An arginine on one helix of the heme-degrading monooxygenase HmoA, from Actinomycetes, sits amid a site of charged side chains and a few hydrophobic ones. The binder is an antibody Fv, its heavy chain (HC) and light chain (LC) each numbered sequentially. All structures are predicted, and every effect comes from comparing modelled interfaces rather than from measurement.

Target sequence: MGGSGKARVVFLIRIPRERTDEFLRAYDRIRYQVAEGVPGHLVDQVCRSATDPEQWLITSEWSSLAHFEAWERSSDHRELVKPMRECMTEARSLRFAVHEQTSARDRTPARAGAAERSDE

Starting design: VH: EVQLVESGGGLVQPGGSLRLSCAASGFTFSDSYMHWVRQAPGKGLEWVAYINPKKQRTSYADSVKGRFTISADTSKNTAYLQMNSLRAEDTAVYYCAREGYGFLSGGYMEYWGQGTLVTVSS VL: DIQMTQSPSSLSASVGDRVTITCRASQSISSWLAWYQQKPGKAPKLLIYSASNLQSGVPSRFSGSRSGTDFTLTISSLQPEDFATYYCQQDSSSTFTFGQGTKVEIK

Structure prediction before any mutation:
Amino acid sequence: MGGSGKARVVFLIRIPRERTDEFLRAYDRIRYQVAEGVPGHLVDQVCRSATDPEQWLITSEWSSLAHFEAWERSSDHRELVKPMRECMTEARSLRFAVHEQTSARDRTPARAGAAERSDE
Amino acid sequence: EVQLVESGGGLVQPGGSLRLSCAASGFTFSDSYMHWVRQAPGKGLEWVAYINPKKQRTSYADSVKGRFTISADTSKNTAYLQMNSLRAEDTAVYYCAREGYGFLSGGYMEYWGQGTLVTVSS
Amino acid sequence: DIQMTQSPSSLSASVGDRVTITCRASQSISSWLAWYQQKPGKAPKLLIYSASNLQSGVPSRFSGSRSGTDFTLTISSLQPEDFATYYCQQDSSSTFTFGQGTKVEIK
């Protein structure tokens, strides 16, 4: 079911401009510990809005939603994320099952064979 | 379902000792932050202590440091509060509570037991 | 040490009234504040966490907001079951501090 496929987790957060450096340092202190030590963690991205300098997105991909939930329920999670959380004025958490995924690196020789047709 | 059941309250003389228990079910006890919060009659809420059994991490309010000890038995899914050198001002209903797990709910008491009354009087 | 000051200490209101309760922190705590409801003889119940997030199962007439170090709990249309005492609470690495409470009574 949903636990067998990849999951995407999104935190929509606001960070005051004066706390941006503090937030990024807090993330920097823990990012590799999470990436290297948490089962099922695949990628993290910290993104800043192109139009609102206080609006940010933290998004992560997991082998399954169950992997994320196990991490979220752990005391390691609580302790490691608290400094980042303290920099935020607002936060929402959203969870998704990855239904479809397309990547440029998944392009195969089959496209090369199909692209022998001039219409591309 | 999450359930928390406190027991062990009662009447005790000043200077005495008492041990409270909080039996837990419906969640992973060993890696949860379990709290004691007390409420004196007619008064507000006062945080007392927490424990995370897996990390063996504890913390205490200044008003109880050196007199109270929080502990846990993960084989019984039970947290304990050992209260020594009890004083009249320790008279209260003692609640156990489980802290929220989520990024946004950590630090807040998501589930509460119904409490157990401790009365310290001569 | 962070002090949480609630106001008012008590209020009287009628069913259907809009009720606001405030909690002021003695220093910045960002948005990391919860609101609890407690009825006589019962355990507290979490209503709102992280200033504005509604706990599962809590009616939508409850809402929370923040302006600086001032936090507000609002009940948009008071119901009979809402007569209770309300507490704010912040977390900190050394202690967890509750406000002194606000009692909401029937007028």

Each mutant is compared with the template, the best design so far.

## HC 99 and LC 93

Q: What does HC E99D + LC S93Y do?

A: HC E99 forms a salt bridge with target R78, and LC S93 grazes target K82. The mutant is far less likely to bind, by the model, and has no reliable placement. A shortened acid or a bulky tyrosine could be responsible.

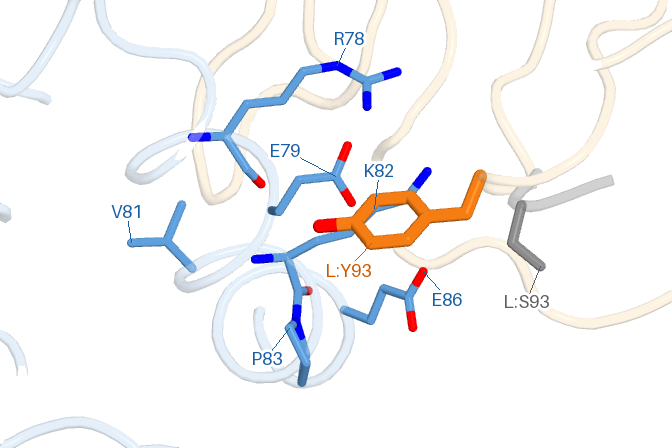
LC S93Y overlaid on the template's pose near target K82 and E86, with the old side chain gray, the new orange and target residues blue. Here and below, any dashes link polar atoms that lie close in one sampled model; the discussion ignores those that don't recur across predictions.

## HC 101, HC 104 and LC 32

Q: How does HC Y101K + HC L104V + LC W32Y fare?

A: HC Y101 lies against target R73, HC L104 against A91 and R92, and LC W32 against R85 and M88. The combination is expected to hurt badly. No dependable complex emerges, and no single substitution can be blamed.

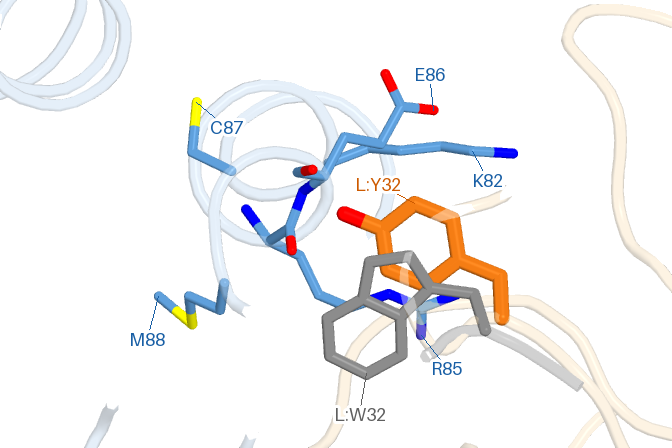
LC W32Y overlaid on the template's pose near target R85 and M88.

## HC 102

Q: What if HC G102A adds a methyl group?

A: The glycine, in CDR-H3, only brushes target E72 and H77. Predicted binding becomes much less likely. The model cannot place the antibody confidently, which such light contacts do not explain.

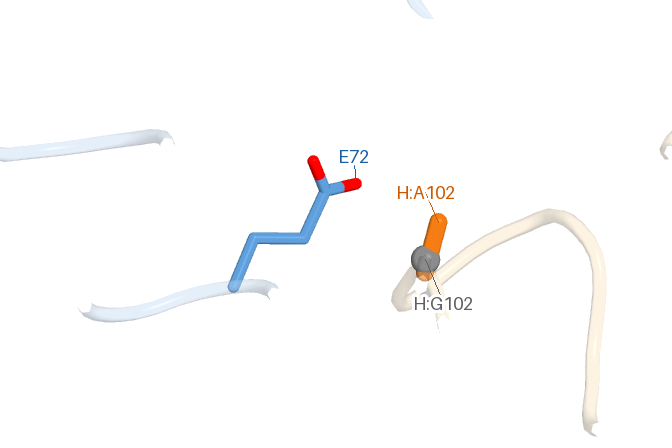
HC G102A beside target E72.

## HC 106

Q: What follows from HC G106R?

A: This glycine's backbone hydrogen-bonds to target R85. The model sees essentially no change, so the template stays. Arginine keeps that bond, reaches target H77 and R78 and packs against R85, but HC D31 loosens its hold on target S75, perhaps offsetting the gains.

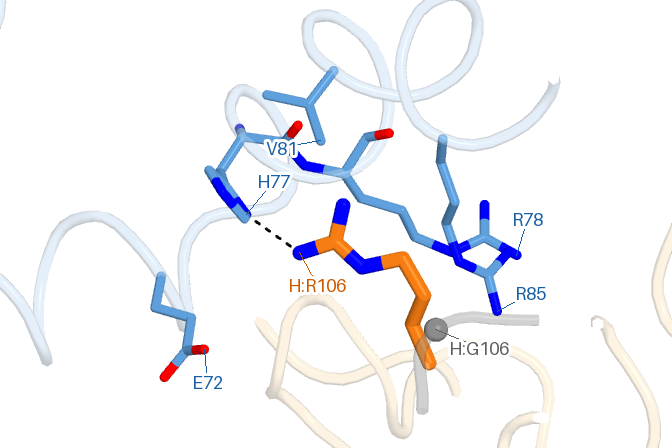
HC G106R near target H77, R78 and R85.

## HC 101, HC 106 and LC 30

Q: What about HC Y101Q + HC G106L + LC S30Y?

A: HC Y101 touches target R73, HC G106 bonds to R85, and LC S30 bonds to the M88 backbone. This mutant is far more likely to bind, by the model, and becomes the template.

HC Q101 adds a hydrogen bond to the target R73 backbone, and HC L106 rests on R78 and K82. LC Y30 covers target R19, M88 and T89 and hydrogen-bonds to R19. Wider coverage probably outweighs HC D31's lost contacts with target S75, though the credit cannot be divided.

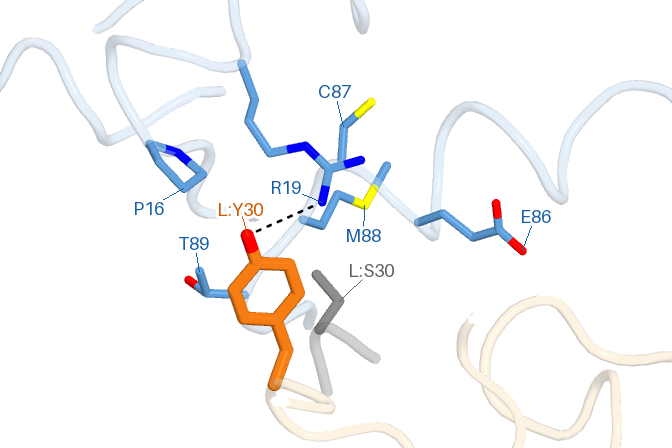
LC S30Y near target R19, M88 and T89.

## HC 102

Q: Does HC G102S make a difference?

A: The glycine still hardly meets target E72. Serine is expected to help greatly and is carried forward. It packs against E72, where a hydroxyl may suit the polar surroundings better than alanine's methyl. However, no new hydrogen bond appears, and alanine was tried in a different template.

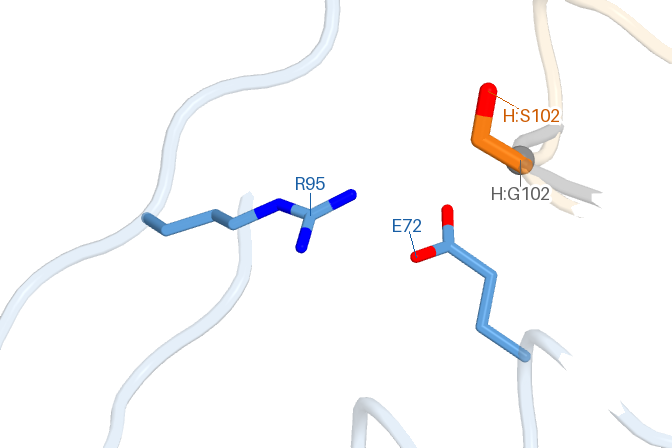
HC G102S near target E72 and R95.

## HC 54, HC 104 and LC 30

Q: What comes of HC K54R + HC L104F + LC Y30K?

A: HC K54 pairs with target D76, HC L104 touches A91, and LC Y30 spans P16, R19, M88 and T89. By the model, the chance of binding falls sharply. No trustworthy arrangement remains. Trading a ring for a positive charge beside target R19 is one plausible cause among several.

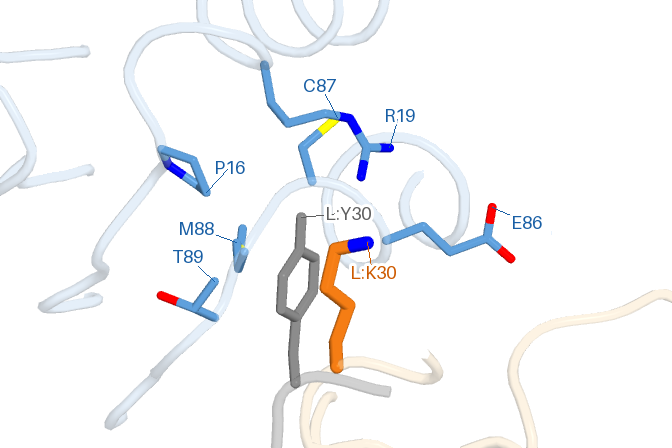
LC Y30K near target P16, R19, M88 and T89.

## LC 52

Q: Does LC S52T matter?

A: This CDR-L2 serine has no lasting contact with the target. The substitution is expected neither to help nor to hurt, and is not kept. Threonine likewise stays clear of the interface.

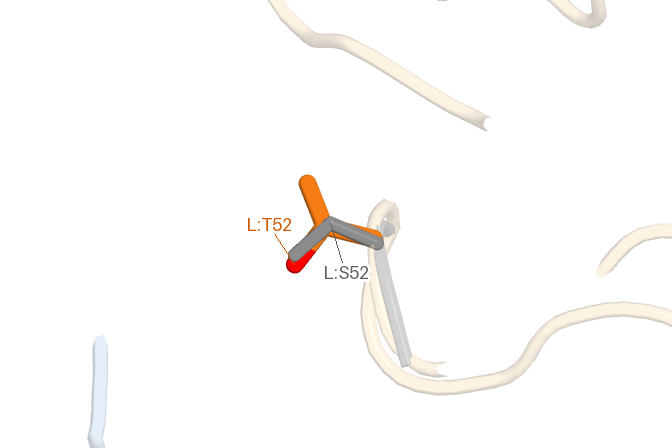
LC S52T, with no target residue close enough to draw.

## HC 99

Q: What happens when HC E99R reverses a charge?

A: The glutamate is the salt-bridge partner of target R78. The mutant is much less likely to bind, by the model, and finds no convincing position. Repulsion between arginines probably replaces the attraction.

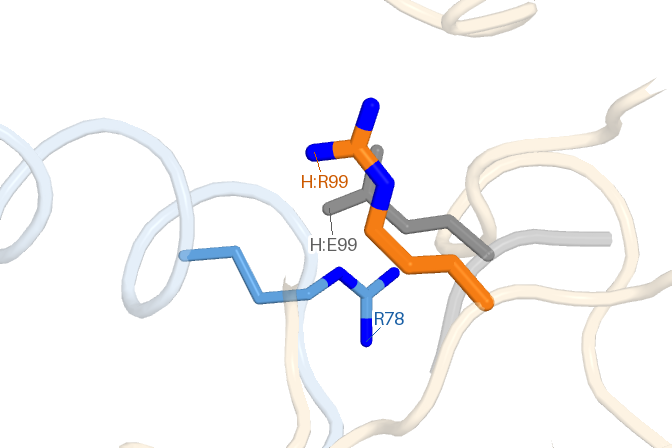
HC E99R beside target R78.

## HC 106

Q: How does HC L106K compare?

A: Leucine leans on target R78 and K82. The predicted likelihood of binding is about level, and leucine stays. Lysine hydrogen-bonds to target H77 and the E72 and S74 backbones, while HC Q101 and HC S102 lose contacts, suggesting an even trade.

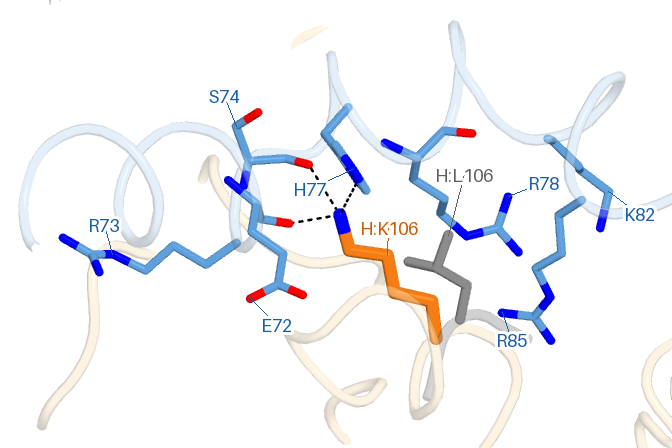
HC L106K near target E72, S74, H77 and R78.

## HC 103

Q: What does the added hydroxyl of HC F103Y do?

A: The phenylalanine nestles among target F11, V81, R85 and M88, its backbone bonded to E72 and R85. Tyrosine is expected to hurt. It retains those contacts, so the cost may lie in burying a polar group in a mostly hydrophobic pocket.

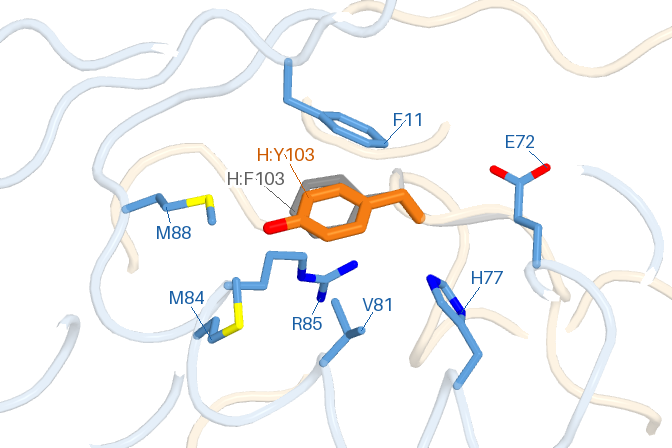
HC F103Y among target F11, V81, R85 and M88.

## HC 106

Q: What is the effect of HC L106D?

A: Leucine covers parts of target R78 and K82. With aspartate, the model finds binding less likely. The acid forms no salt bridge with these positive neighbours and loses K82, while LC W32 leaves target M88 and E90. A short, charged side chain seems a poor fit here.

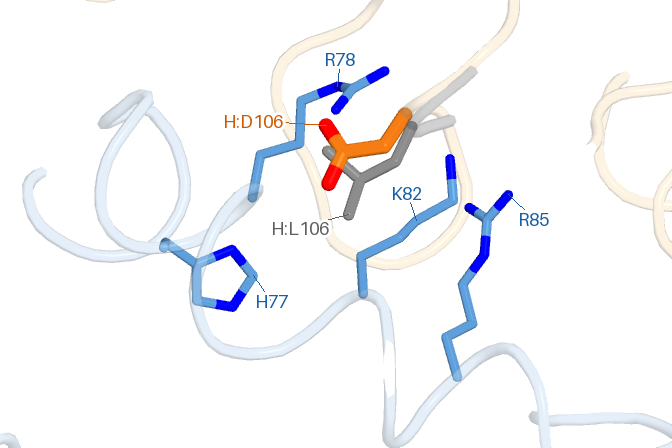
HC L106D near target R78, K82 and R85.

## HC 104

Q: What about the isomer swap HC L104I?

A: Leucine sits against A91 on a target strand. The swap is expected to hurt severely. Isoleucine touches target A91 and S93, but light-chain hydrogen bonds to target R85 and E86 disappear. Branching next to the backbone may shift CDR-H3 and its neighbours.

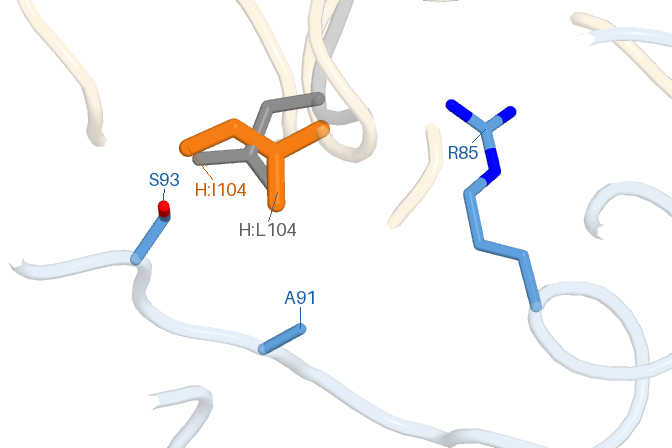
HC L104I near target R85, A91 and S93.

## HC 53 and LC 91

Q: Where does HC P53T + LC D91N lead?

A: HC P53 makes no consistent target contact, while LC D91 forms salt bridges with target K82 and R85. The pair makes binding more likely, by the model, and enters the template.

LC N91 holds only a hydrogen bond to target K82. HC T53 stays off the target, but neighbouring HC K54 now packs against target D76. Removing proline may let CDR-H2 settle, though neither substitution is tested alone.

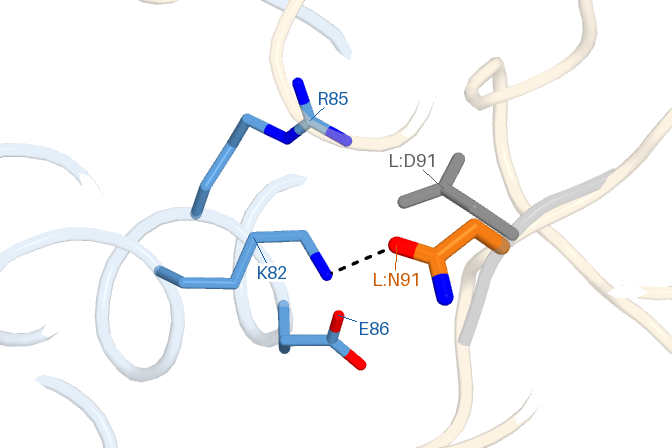
LC D91N near target K82, R85 and E86.

## HC 101

Q: What does shortening by HC Q101N do?

A: Glutamine rests against target R73. The mutant is less likely to bind, by the model. Asparagine still touches R73, so the contacts offer no clear explanation.

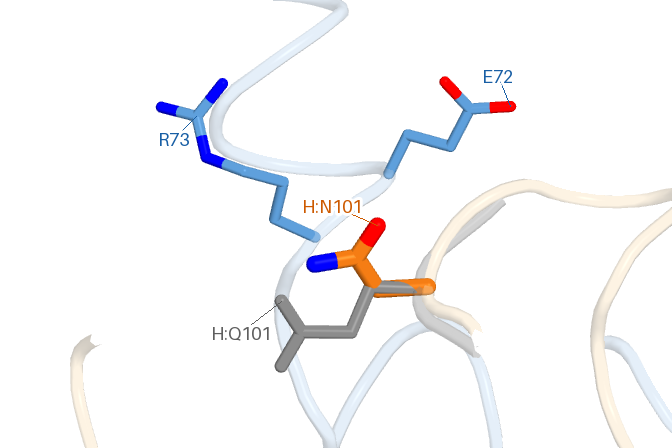
HC Q101N near target E72 and R73.

## HC 103

Q: How does HC F103I fare?

A: The ring now contacts target F11, H77, V81, R85 and M88. Isoleucine is expected to hurt a great deal. It keeps F11 and R85 but loses the others, along with the backbone bond to target E72, and probably underfills the pocket.

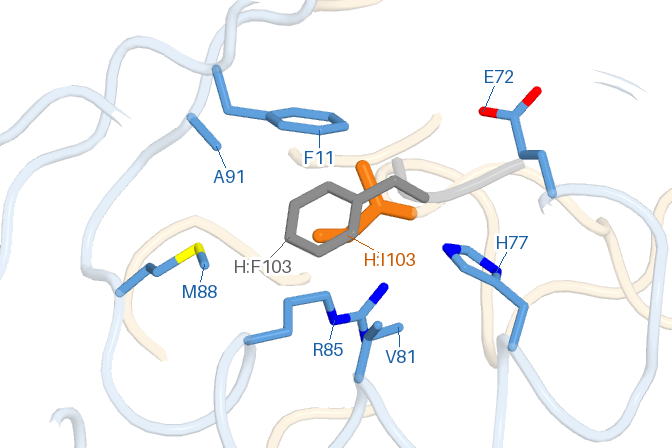
HC F103I near target F11, V81, R85 and M88.

## HC 104 and HC 106

Q: What results from HC L104E + HC L106M?

A: HC L104 touches target A91, and HC L106 touches R78 and K82. Predicted binding is roughly unchanged, leaving the template in place. HC E104 hydrogen-bonds to target S93 but approaches the like-charged E72, while HC M106 extends its packing to V81 and R85. These effects may cancel.

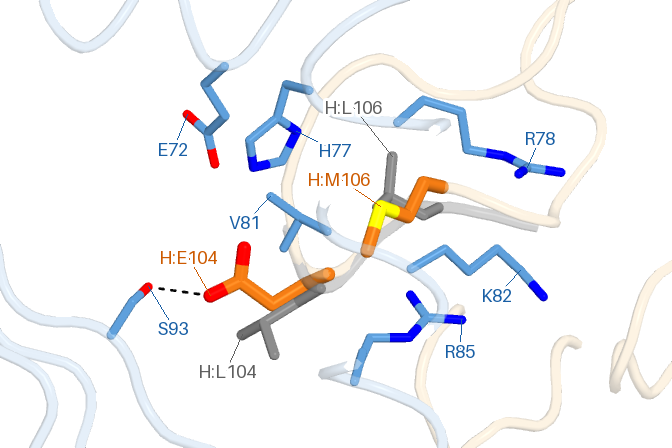
HC L104E + HC L106M near target E72, V81, R85 and S93.

## The resulting design

The best design carries HC P53T + HC Y101Q + HC G102S + HC G106L + LC S30Y + LC D91N. By the model, it is far more likely to bind than the starting antibody, and its interface is confidently predicted.

Final sequence: VH: EVQLVESGGGLVQPGGSLRLSCAASGFTFSDSYMHWVRQAPGKGLEWVAYINTKKQRTSYADSVKGRFTISADTSKNTAYLQMNSLRAEDTAVYYCAREGQSFLSLGYMEYWGQGTLVTVSS VL: DIQMTQSPSSLSASVGDRVTITCRASQSIYSWLAWYQQKPGKAPKLLIYSASNLQSGVPSRFSGSRSGTDFTLTISSLQPEDFATYYCQQNSSSTFTFGQGTKVEIK

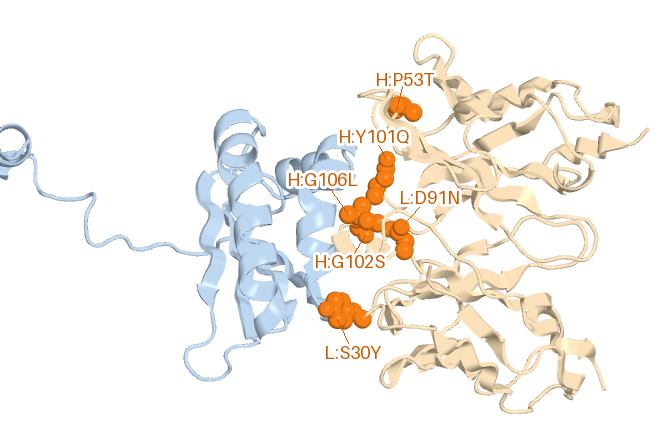
The whole final complex, with the target pale blue, the binder pale orange and side chains that differ from the start as orange spheres.

## What the target wants

The predictions favor phenylalanine at HC 103, filling the pocket of target F11, V81, R85 and M88, and glutamate at HC 99 opposite target R78. They prefer serine at HC 102, and glutamine over asparagine at HC 101. HC 106 accepts long side chains, whether leucine, lysine or arginine, whose backbone keeps its bond to target R85.

At the edges, the favored design sets LC Y30 against target R19 and M88, LC W32 against R85, and positive CDR-H2 residues against D76 and E79, although none is tested alone. Not every charge pair appears necessary, since neutral LC N91 serves beside target K82 when accompanied by HC T53.

The predictions argue against arginine at HC 99, alanine at HC 102, tyrosine or isoleucine at HC 103, isoleucine in place of HC L104, and aspartate at HC 106.